# Mutating a minibinder against a Patescibacteria nucleotidyltransferase

The target is a nucleotidyltransferase family protein from the Patescibacteria group.

Target sequence: MSKEKLKKSIRQAIEQDPHKQDILKVSLFGSYAYGQPKPDSDVDILIEFDPKSVVGFFKLFDIKDNFEKHLEKKVDLVTPEQLSQYFRDKVLQKAEKIYERR

Starting binder sequence: MFKDKVLKEFEEALKIPEPELSDEEFEEAYKIFIKVQNLLKRIYENKEKELFLEAAKDFRKVARSMSPEGKKEMVSTIKFLLNK

A model of the two together, with the target as the first chain:
């Protein structure tokens, strides 16, 4: 799957997600953003939620399932707030934005 | 039951400081974080409560890669799942 097809599929998944109103920003990182992905590589997605939203691991699991359904690939979904500052800074520096609300 | 044992393991991990990690250490910690996330998802969806101890064993390793807020959120999730 090309990166452009992947990004389009992620946008479509977001548009159809029941939690869309909570999603502020979605970015790609890892092998699909700046590495050499294999056909069975997991898709690493960084998701940022509206600060007014209450989003825990359970809502994250729902969104993960929706992304995997649309992409037909395993998705590793994380928020910047879950990661230590050192990880967060490295991931944010290299991440490629796919979606931003507004 | 093993509830107190499981909670003790996760609460001890809250005390682990966040070191700076090499790129290799970061990748290792990240994979373990994803593994623990997936174990919690299986417990949530399939009531596979035997996996709590497996998740607890790895949580000390993943705690090096998590923010204080992330660790607290994960412990809160675990407390919720243990009481179901």
């Amino acid at each position: 799957m090309s990166k452009e097809k992947l990004k389009k599929s992620i946008r479509q998944a977001i548009e159809q997600d029941p939690h869309k109103q909570d999603i502020l920003k979605v970015s790609l990182f890892g092998s699909y953003a700046y590495g050499q992905p294999k056909p069975d590589s997991d898709v690493d997605i960084l998701i940022e939620f509206d600060p007014k939203s209450v989003v825990g691991f359970f809502k994250l699991f729902d969104i993960k399932d929706n992304f995997e359904k649309h992409l037909e690939k395993k998705v590793d979904l994380v928020t910047p707030e879950q990661l230590s500052q050192y990880f967060r800074d490295k991931v944010l520096q290299k991440a490629e934005k796919i979606y931003e609300r507004r | 039951m093993f509830k107190d044992k499981v909670l003790k393991e996760f609460e001890e991990a809250l005390k682990i400081p966040e070191p700076e990690l090499s790129d290799e250490e970061f990748e290792e910690a990240y994979k373990i974080f994803i593994k623990v996330q997936n174990l919690l998802k299986r417990i949530y969806e399939n009531k596979e409560k035997e996996l709590f101890l497996e998740a607890a064993k790895d949580f000390r390793k993943v705690a090096r890669s998590m923010s204080p807020e992330g660790k607290k959120e994960m412990v809160s999730t675990i407390k919720f799942l243990l009481n179901k």

All structures and binding outcomes here are model predictions, and experiments might show something different.

1. What do F26→M, F33→L, N38→D and K84→Q do to the starting binder, our first template? F26 rests on target F87, F33 lies against target V78 and Q82, N38 grazes target K64, and K84 has no steady partner. Result: The mutant ranks higher and becomes the template. M26 reaches target Y86 as well as F87, L33 makes only light contact, and Q84 stays free. D38 forms salt bridges with target K64 and K74. Placing an acid beside these lysines plausibly helps, though no mutation is tested alone.

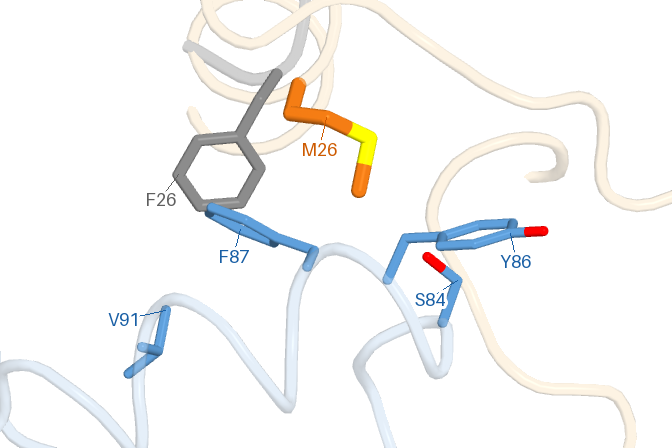
F26→M beside target S84, Y86, F87 and V91, with the old side chain gray, the new one orange and target residues blue. Here and below, any dashes link polar atoms that lie close in one sampled model; the text goes by what most predictions agree on, which may be fewer bonds.

2. How does the template respond to E18→Y, E45→A, E73→R and F80→V? E18 touches target S84, E45 sits near the like charge of target D65, and E73 and F80 lie on target F57 and F58 respectively. Result: This is a poorer predicted binder. Y18 adds a hydrogen bond to the backbone of target Q85, and A45 removes the charge conflict. R73 leaves target F57 to bond with E81 and the V55 backbone, while V80 still touches F58. Reduced cover of the two phenylalanines may outweigh the polar gains.

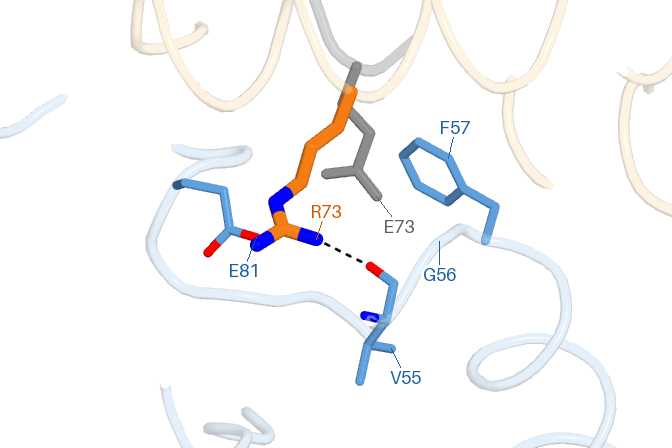
E73→R with target V55, G56, F57 and E81.

3. What follows from E20→I, Y30→F, Q37→L and G70→R? E20 has no steady contact, and G70 brushes target E81 and Q82. Y30 nestles among target F29, V78 and F87 and hydrogen-bonds to D44. Q37 touches target F57 and bonds to Q82 and the L77 backbone. Result: The mutant ranks far lower, and the model cannot place it reliably. Neither F30 nor L37 can make the old side-chain hydrogen bonds, and arginine needs much more room than glycine. Any of these could contribute.

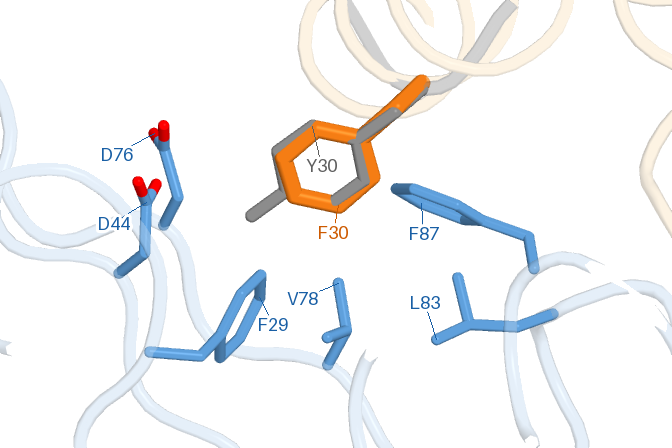
Y30→F with target F29, D44, D76, V78, L83 and F87.

4. Where do D23→G, S65→A, M66→Q and E73→A lead? D23 forms a salt bridge with target K90, and S65 bonds backbone to backbone with target S84. M66 lightly touches target Q82, L83 and S84, and E73 rests on target F57. Result: By the model, the mutant is less likely to bind. A65 and Q66 keep the old contacts, but G23 loses the salt bridge and A73 hardly reaches target F57. Those losses may matter, as may placing a helix-weakening glycine at 23.

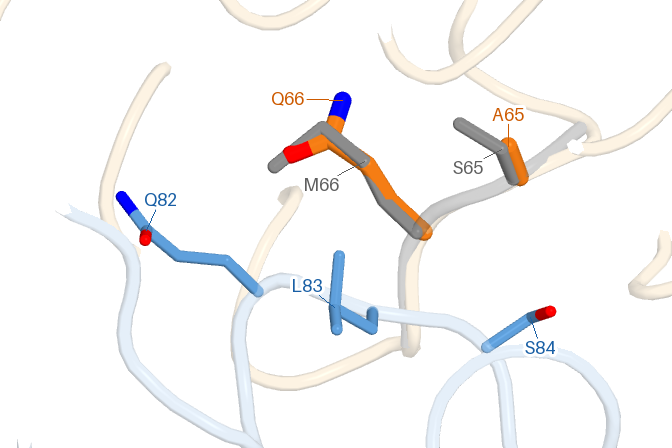
S65→A and M66→Q with target Q82, L83 and S84.

5. What is the effect of E18→D and L81→I? E18 sits against target S84, and L81 against target F58. Result: The pair ranks worse. D18, shorter by a carbon, has no lasting contact, while I81 remains on target F58. Reach at position 18 may count, though isoleucine's branching could also suit the helix less well.

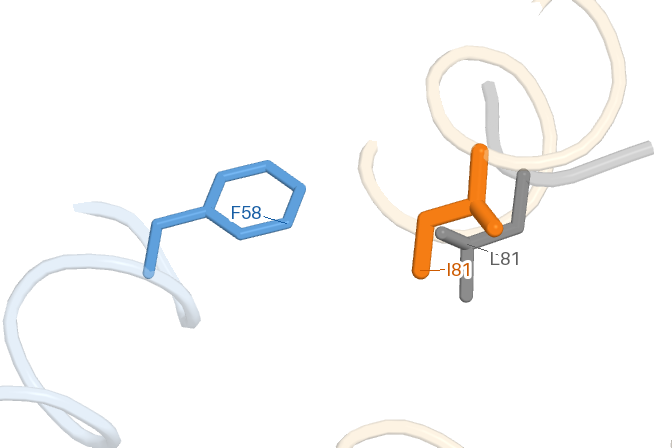
L81→I beside target F58.

6. How do Y44→V and M66→Q fare together? Y44 lies on target F58, while M66 skims target Q82, L83 and S84. Result: The mutant is a much poorer predicted binder. Both new residues keep these contacts, but binder Q37 slips off target F57 and binder T77 off target F58. The fit around the aromatic patch seems to loosen, though either mutation could be responsible.

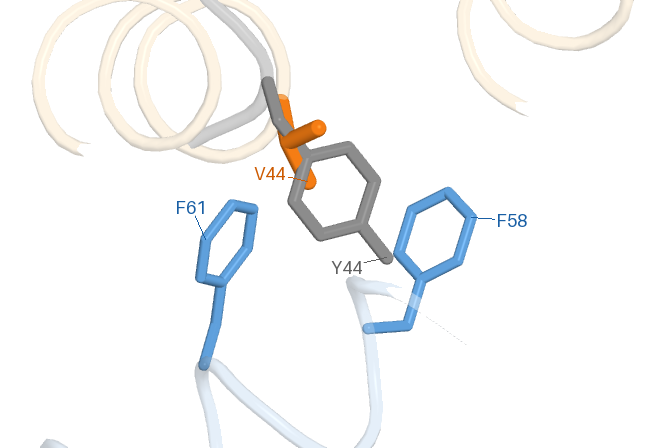
Y44→V with target F58 and F61.

7. What comes of E20→I, Y30→M, S67→Q and F80→S? E20 lacks a steady partner, and Y30 contacts target F29, D44, V78 and F87. S67 bonds to the backbone of target E81, and F80 covers target F58. Result: It ranks lower than the template. I20 stays free, Q67 touches target E81 and S84, and the small S80 still meets F58. M30 keeps target F29 and F87 but loses V78 and the hydrogen bond to D44. Tyrosine probably suits this spot because it offers both a nonpolar ring and a hydroxyl.

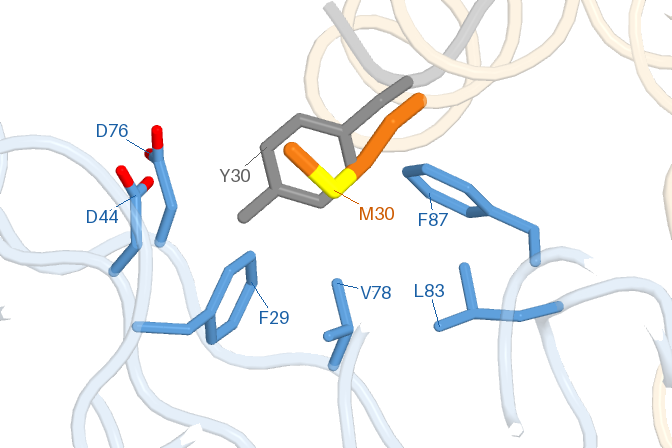
Y30→M with target F29, D44, D76, V78, L83 and F87.

8. What happens with P19→E and Y44→Q? P19, in a loop, makes no steady contact, and Y44 leans on target F58. Result: The mutant is a better predicted binder and takes over as template. E19 just brushes target S84 and Y86, and Q44 stays on target F58, so a ring is evidently not required there. The contacts do little to explain the gain; removing proline may let the loop settle differently.

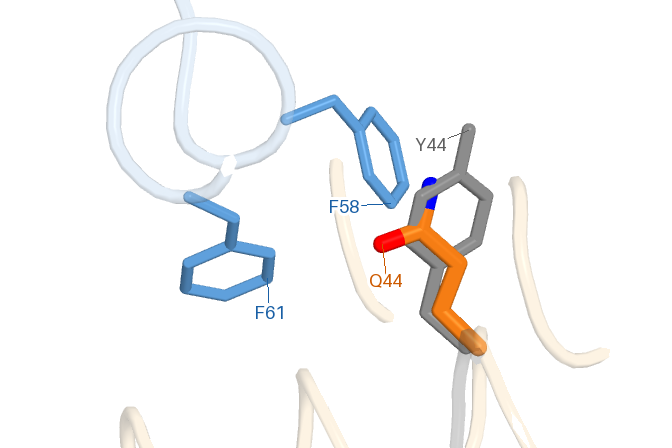
Y44→Q with target F58 and F61.

9. What do E18→S, Q44→R, S65→H and M66→S bring? E18 touches target S84 and hydrogen-bonds to Q85, and Q44 lies on target F58. S65 bonds through its backbone to target S84, and M66 grazes target Q82, L83 and S84. Result: The model finds this mutant far less likely to bind. R44 gains a salt bridge with target D62, and H65 keeps the backbone bond. However, S18 loses its contacts and S66 only brushes target Q82. Shortening these two loop residues may cost more than the salt bridge returns.

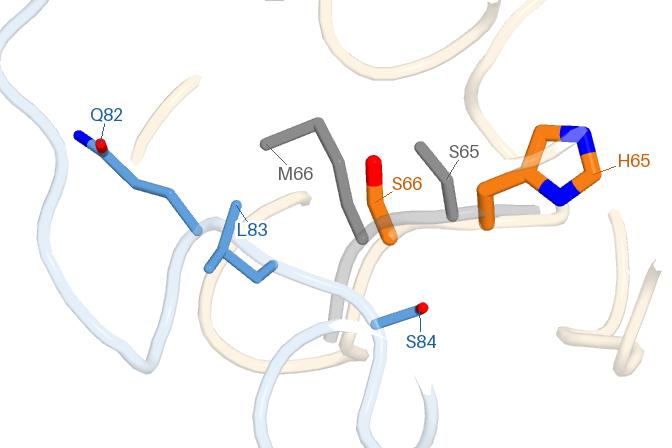
S65→H and M66→S with target Q82, L83 and S84.

10. How does the binder take Q37→M, Q44→I, S67→T and E69→V? Q37 touches target F57 and bonds to L77 and Q82, while Q44 meets target F58. S67 bonds to the backbone at target E81 and Q82, and E69 grazes E81. Result: The ranking is about unchanged, and the template stays. M37 gives up its hydrogen bonds, but both it and I44 reach target F61. T67 and V69 press on target E81, while binder T77 and L81 leave target F58. Gains and losses appear to cancel.

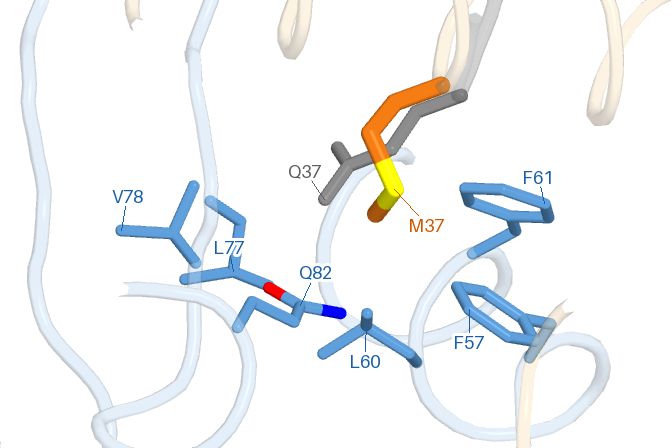
Q37→M with target F57, L60, F61, L77, V78 and Q82.

11. What does I34→R do alone? I34 sits on helix 2 against target D76. Result: The mutant ranks far worse. R34 forms salt bridges with target D44 and D76, but binder Y30 no longer packs against D44, and binder Q37 loses its bond to the backbone of target L77. The long arginine seems to disturb its neighbours, so matching charges does not guarantee a better fit.

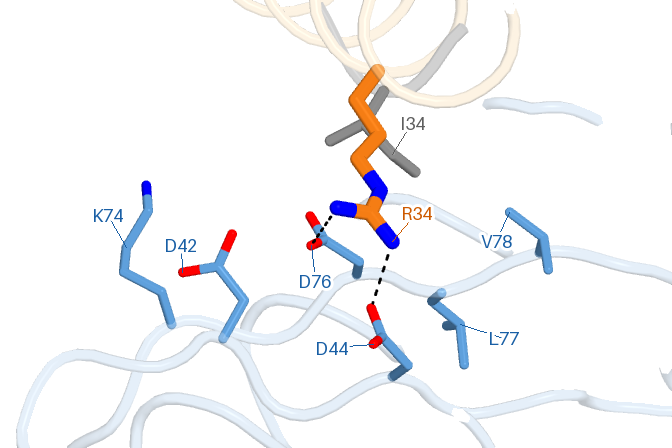
I34→R with target D42, D44, K74, D76, L77 and V78.

12. What about Y30→N, D38→Y, S65→E and M66→F? Y30 contacts target F29, D44, V78 and F87, and D38 pairs with target K64 and K74. S65 bonds to the backbone of target S84, and M66 skims target Q82 to S84. Result: This is a far poorer predicted binder, with no dependable docked structure. Losing the ring at 30 and the charge at 38 are plausible causes, but they cannot be separated from the other mutations.

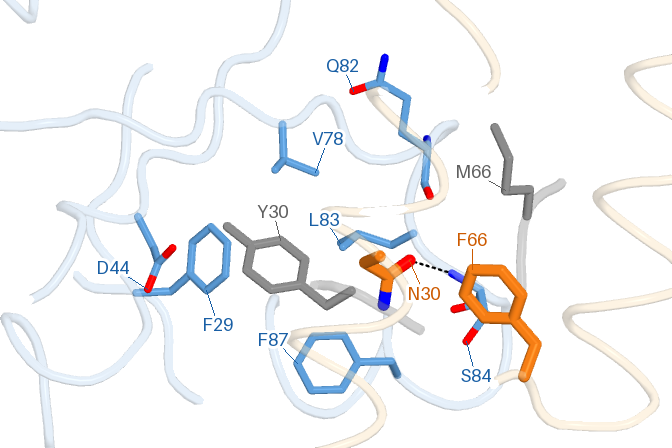
Y30→N and M66→F with target F29, D44, V78, Q82, L83, S84 and F87.

13. What is the effect of M26→W? M26, on helix 2, rests against target Y86 and F87. Result: The mutant ranks much lower, and its position on the target is uncertain. Phenylalanine and methionine both fit here in earlier designs, so tryptophan's larger, rigid ring system may exceed the available space.

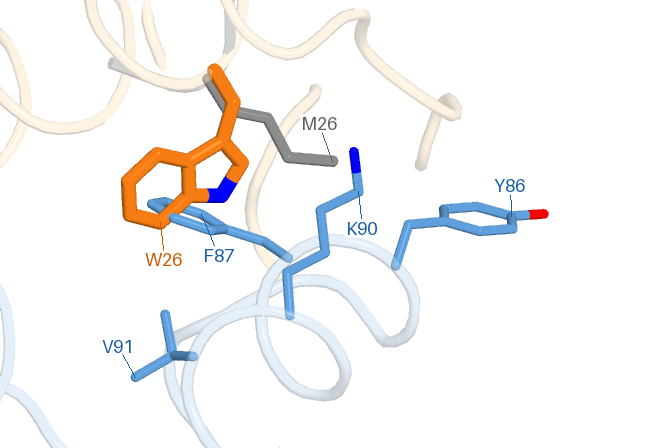
M26→W overlaid on the template's pose, with target Y86, F87, K90 and V91.

14. How does M66→N fare by itself? M66 lies in the loop after helix 3, in light contact with target Q82, L83 and S84. Result: Binding becomes much less likely by the model, which settles on no clear arrangement. Such faint contacts hardly explain this. Methionine may support the loop whose neighbouring residues bond to the target backbone, which would fit the lower rank of every mutant that replaces it.

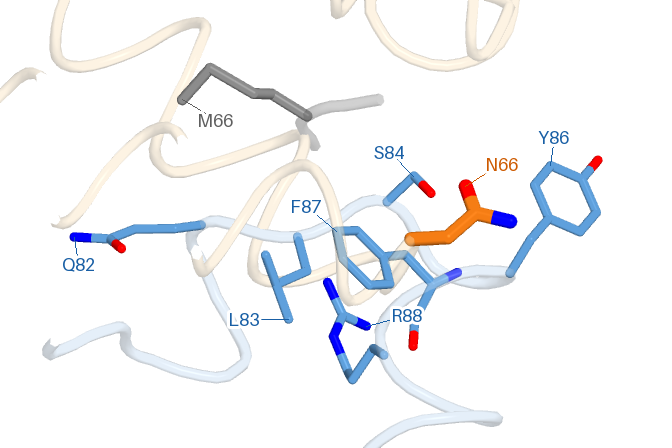
M66→N overlaid on the template's pose, with target Q82, L83, S84, Y86, F87 and R88.

15. What follows from E69→N? E69, on helix 4, only grazes target E81. Result: The mutant ranks far below the template and cannot be docked with confidence. The contacts offer no explanation. Valine was tolerated here alongside other mutations in mutant 10, so lost charge alone is an unlikely cause.

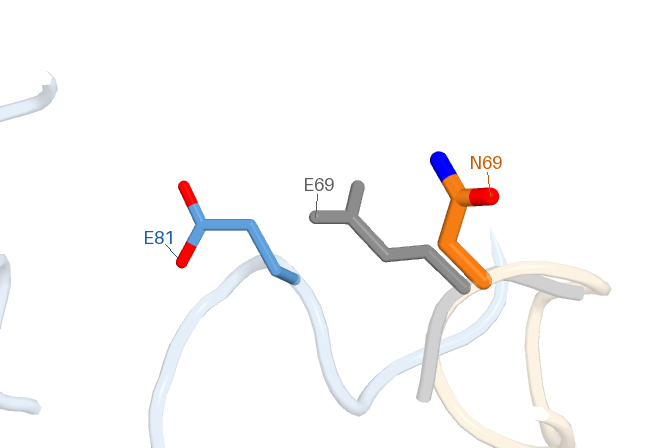
E69→N overlaid on the template's pose, beside target E81.

16. What happens with G70→K? G70, also on helix 4, lies just within reach of target F57, E81 and Q82. Result: The mutant is a much poorer predicted binder, lacking a reliable placement. Although lysine could in principle pair with target E81, the helix probably passes too close for a long side chain. The arginine in mutant 3 fits that reading.

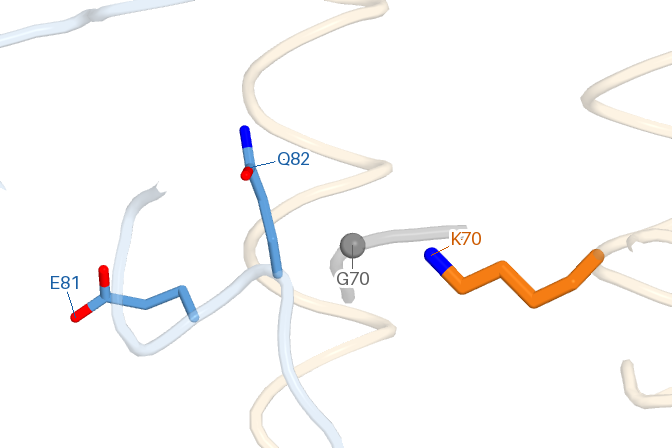
G70→K overlaid on the template's pose, with target E81 and Q82.

17. What does E73→L change? E73 lies against the ring of target F57. Result: The mutant ranks better and is carried forward as the template. L73 packs against target G56 as well as F57, and binder E18 gains packing on target Q85. Leucine likely suits this nonpolar surface because it covers it without bringing along a charge that prefers water.

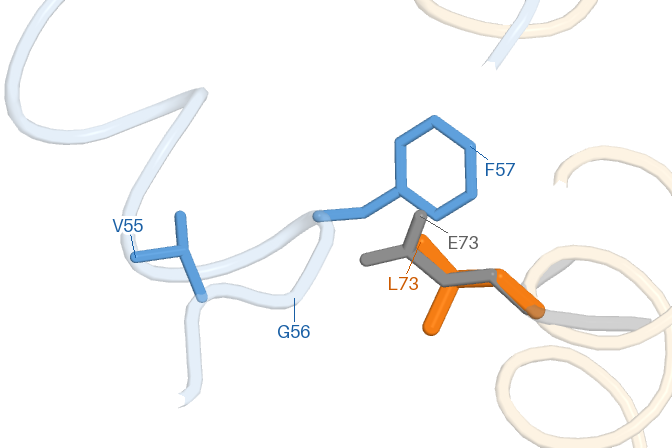
E73→L with target V55, G56 and F57.

18. Where do E19→L, L40→W, Q44→L and L73→V lead? E19 brushes target S84 and Y86, and L40 lies on target F57 and F61. Q44 meets target F58, and L73 covers target G56 and F57. Result: The mutant ranks far lower, and the model finds no convincing complex. W40 may crowd the phenylalanines, and V73 may fall short of leucine's reach, though neither is tested alone.

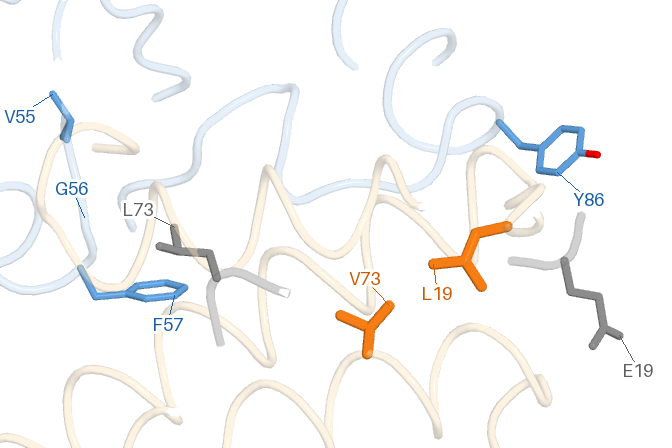
L73→V and E19→L overlaid on the template's pose, with target V55, G56, F57 and Y86.

19. What comes of E20→P and S67→G? In this template E20 rests on target Y86, and S67 bonds to the backbone at target E81 and Q82. Result: Predicted binding is about the same, so the template is kept. P20 stays on target Y86, G67 bonds backbone to backbone with target Q82 and L83, and binder E69 settles against target E81. Backbone pairing seems able to make up for the missing serine hydroxyl.

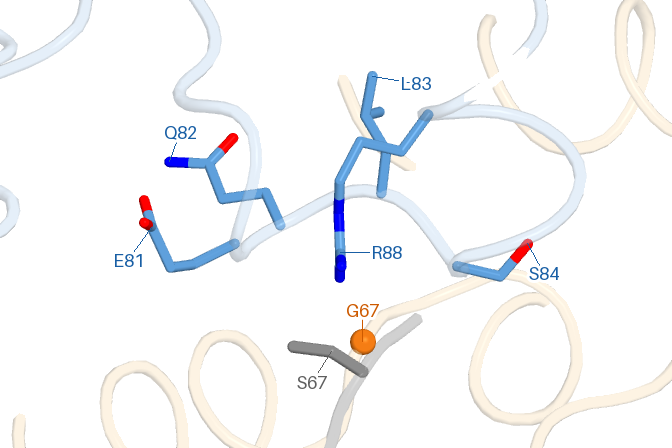
S67→G with target E81, Q82, L83, S84 and R88.

The best design overall is mutant 17, which carries P19→E, F26→M, F33→L, N38→D, Y44→Q, E73→L and K84→Q. It ranks far higher than the starting binder, and its interface is predicted with confidence.

Final binder sequence: MFKDKVLKEFEEALKIPEEELSDEEMEEAYKILIKVQDLLKRIQENKEKELFLEAAKDFRKVARSMSPEGKKLMVSTIKFLLNQ

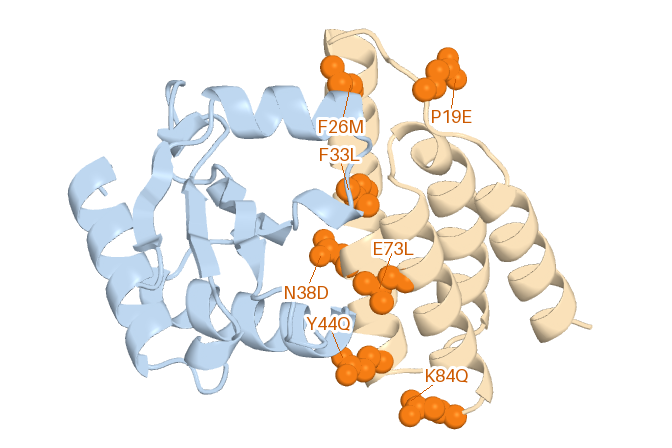
The final complex, with the target pale blue, the binder pale orange and the side chains that differ from the start as orange spheres.

The predictions favor a binder that covers target F57, F58 and F61 with mostly nonpolar side chains. Binder L40, L73, M74, T77, F80 and L81 do this, helped by Q37, K41 and Q44. Leucine at 73 is the only gain traced to a single mutation. Near target F87, the favored residues are a flexible methionine at binder position 26 and a tyrosine at 30, which also hydrogen-bonds to target D44, with isoleucine nearby at 34.

Among the polar contacts, the favored design pairs binder D23, D38 and K41 with target K90, K74 and D65 respectively. It keeps a glutamate at 18, long enough to reach target S84 and Q85. Binder S65, S67 and G70 bond to the backbone along target E81 to S84, and the model prefers to retain M66 and G70 in this stretch despite their light contacts.

The predictions disfavor tryptophan at binder position 26, arginine at 34, asparagine at 66 or 69, and lysine at 70. They also give no support to adding a salt bridge at the expense of neighbouring packing and hydrogen bonds.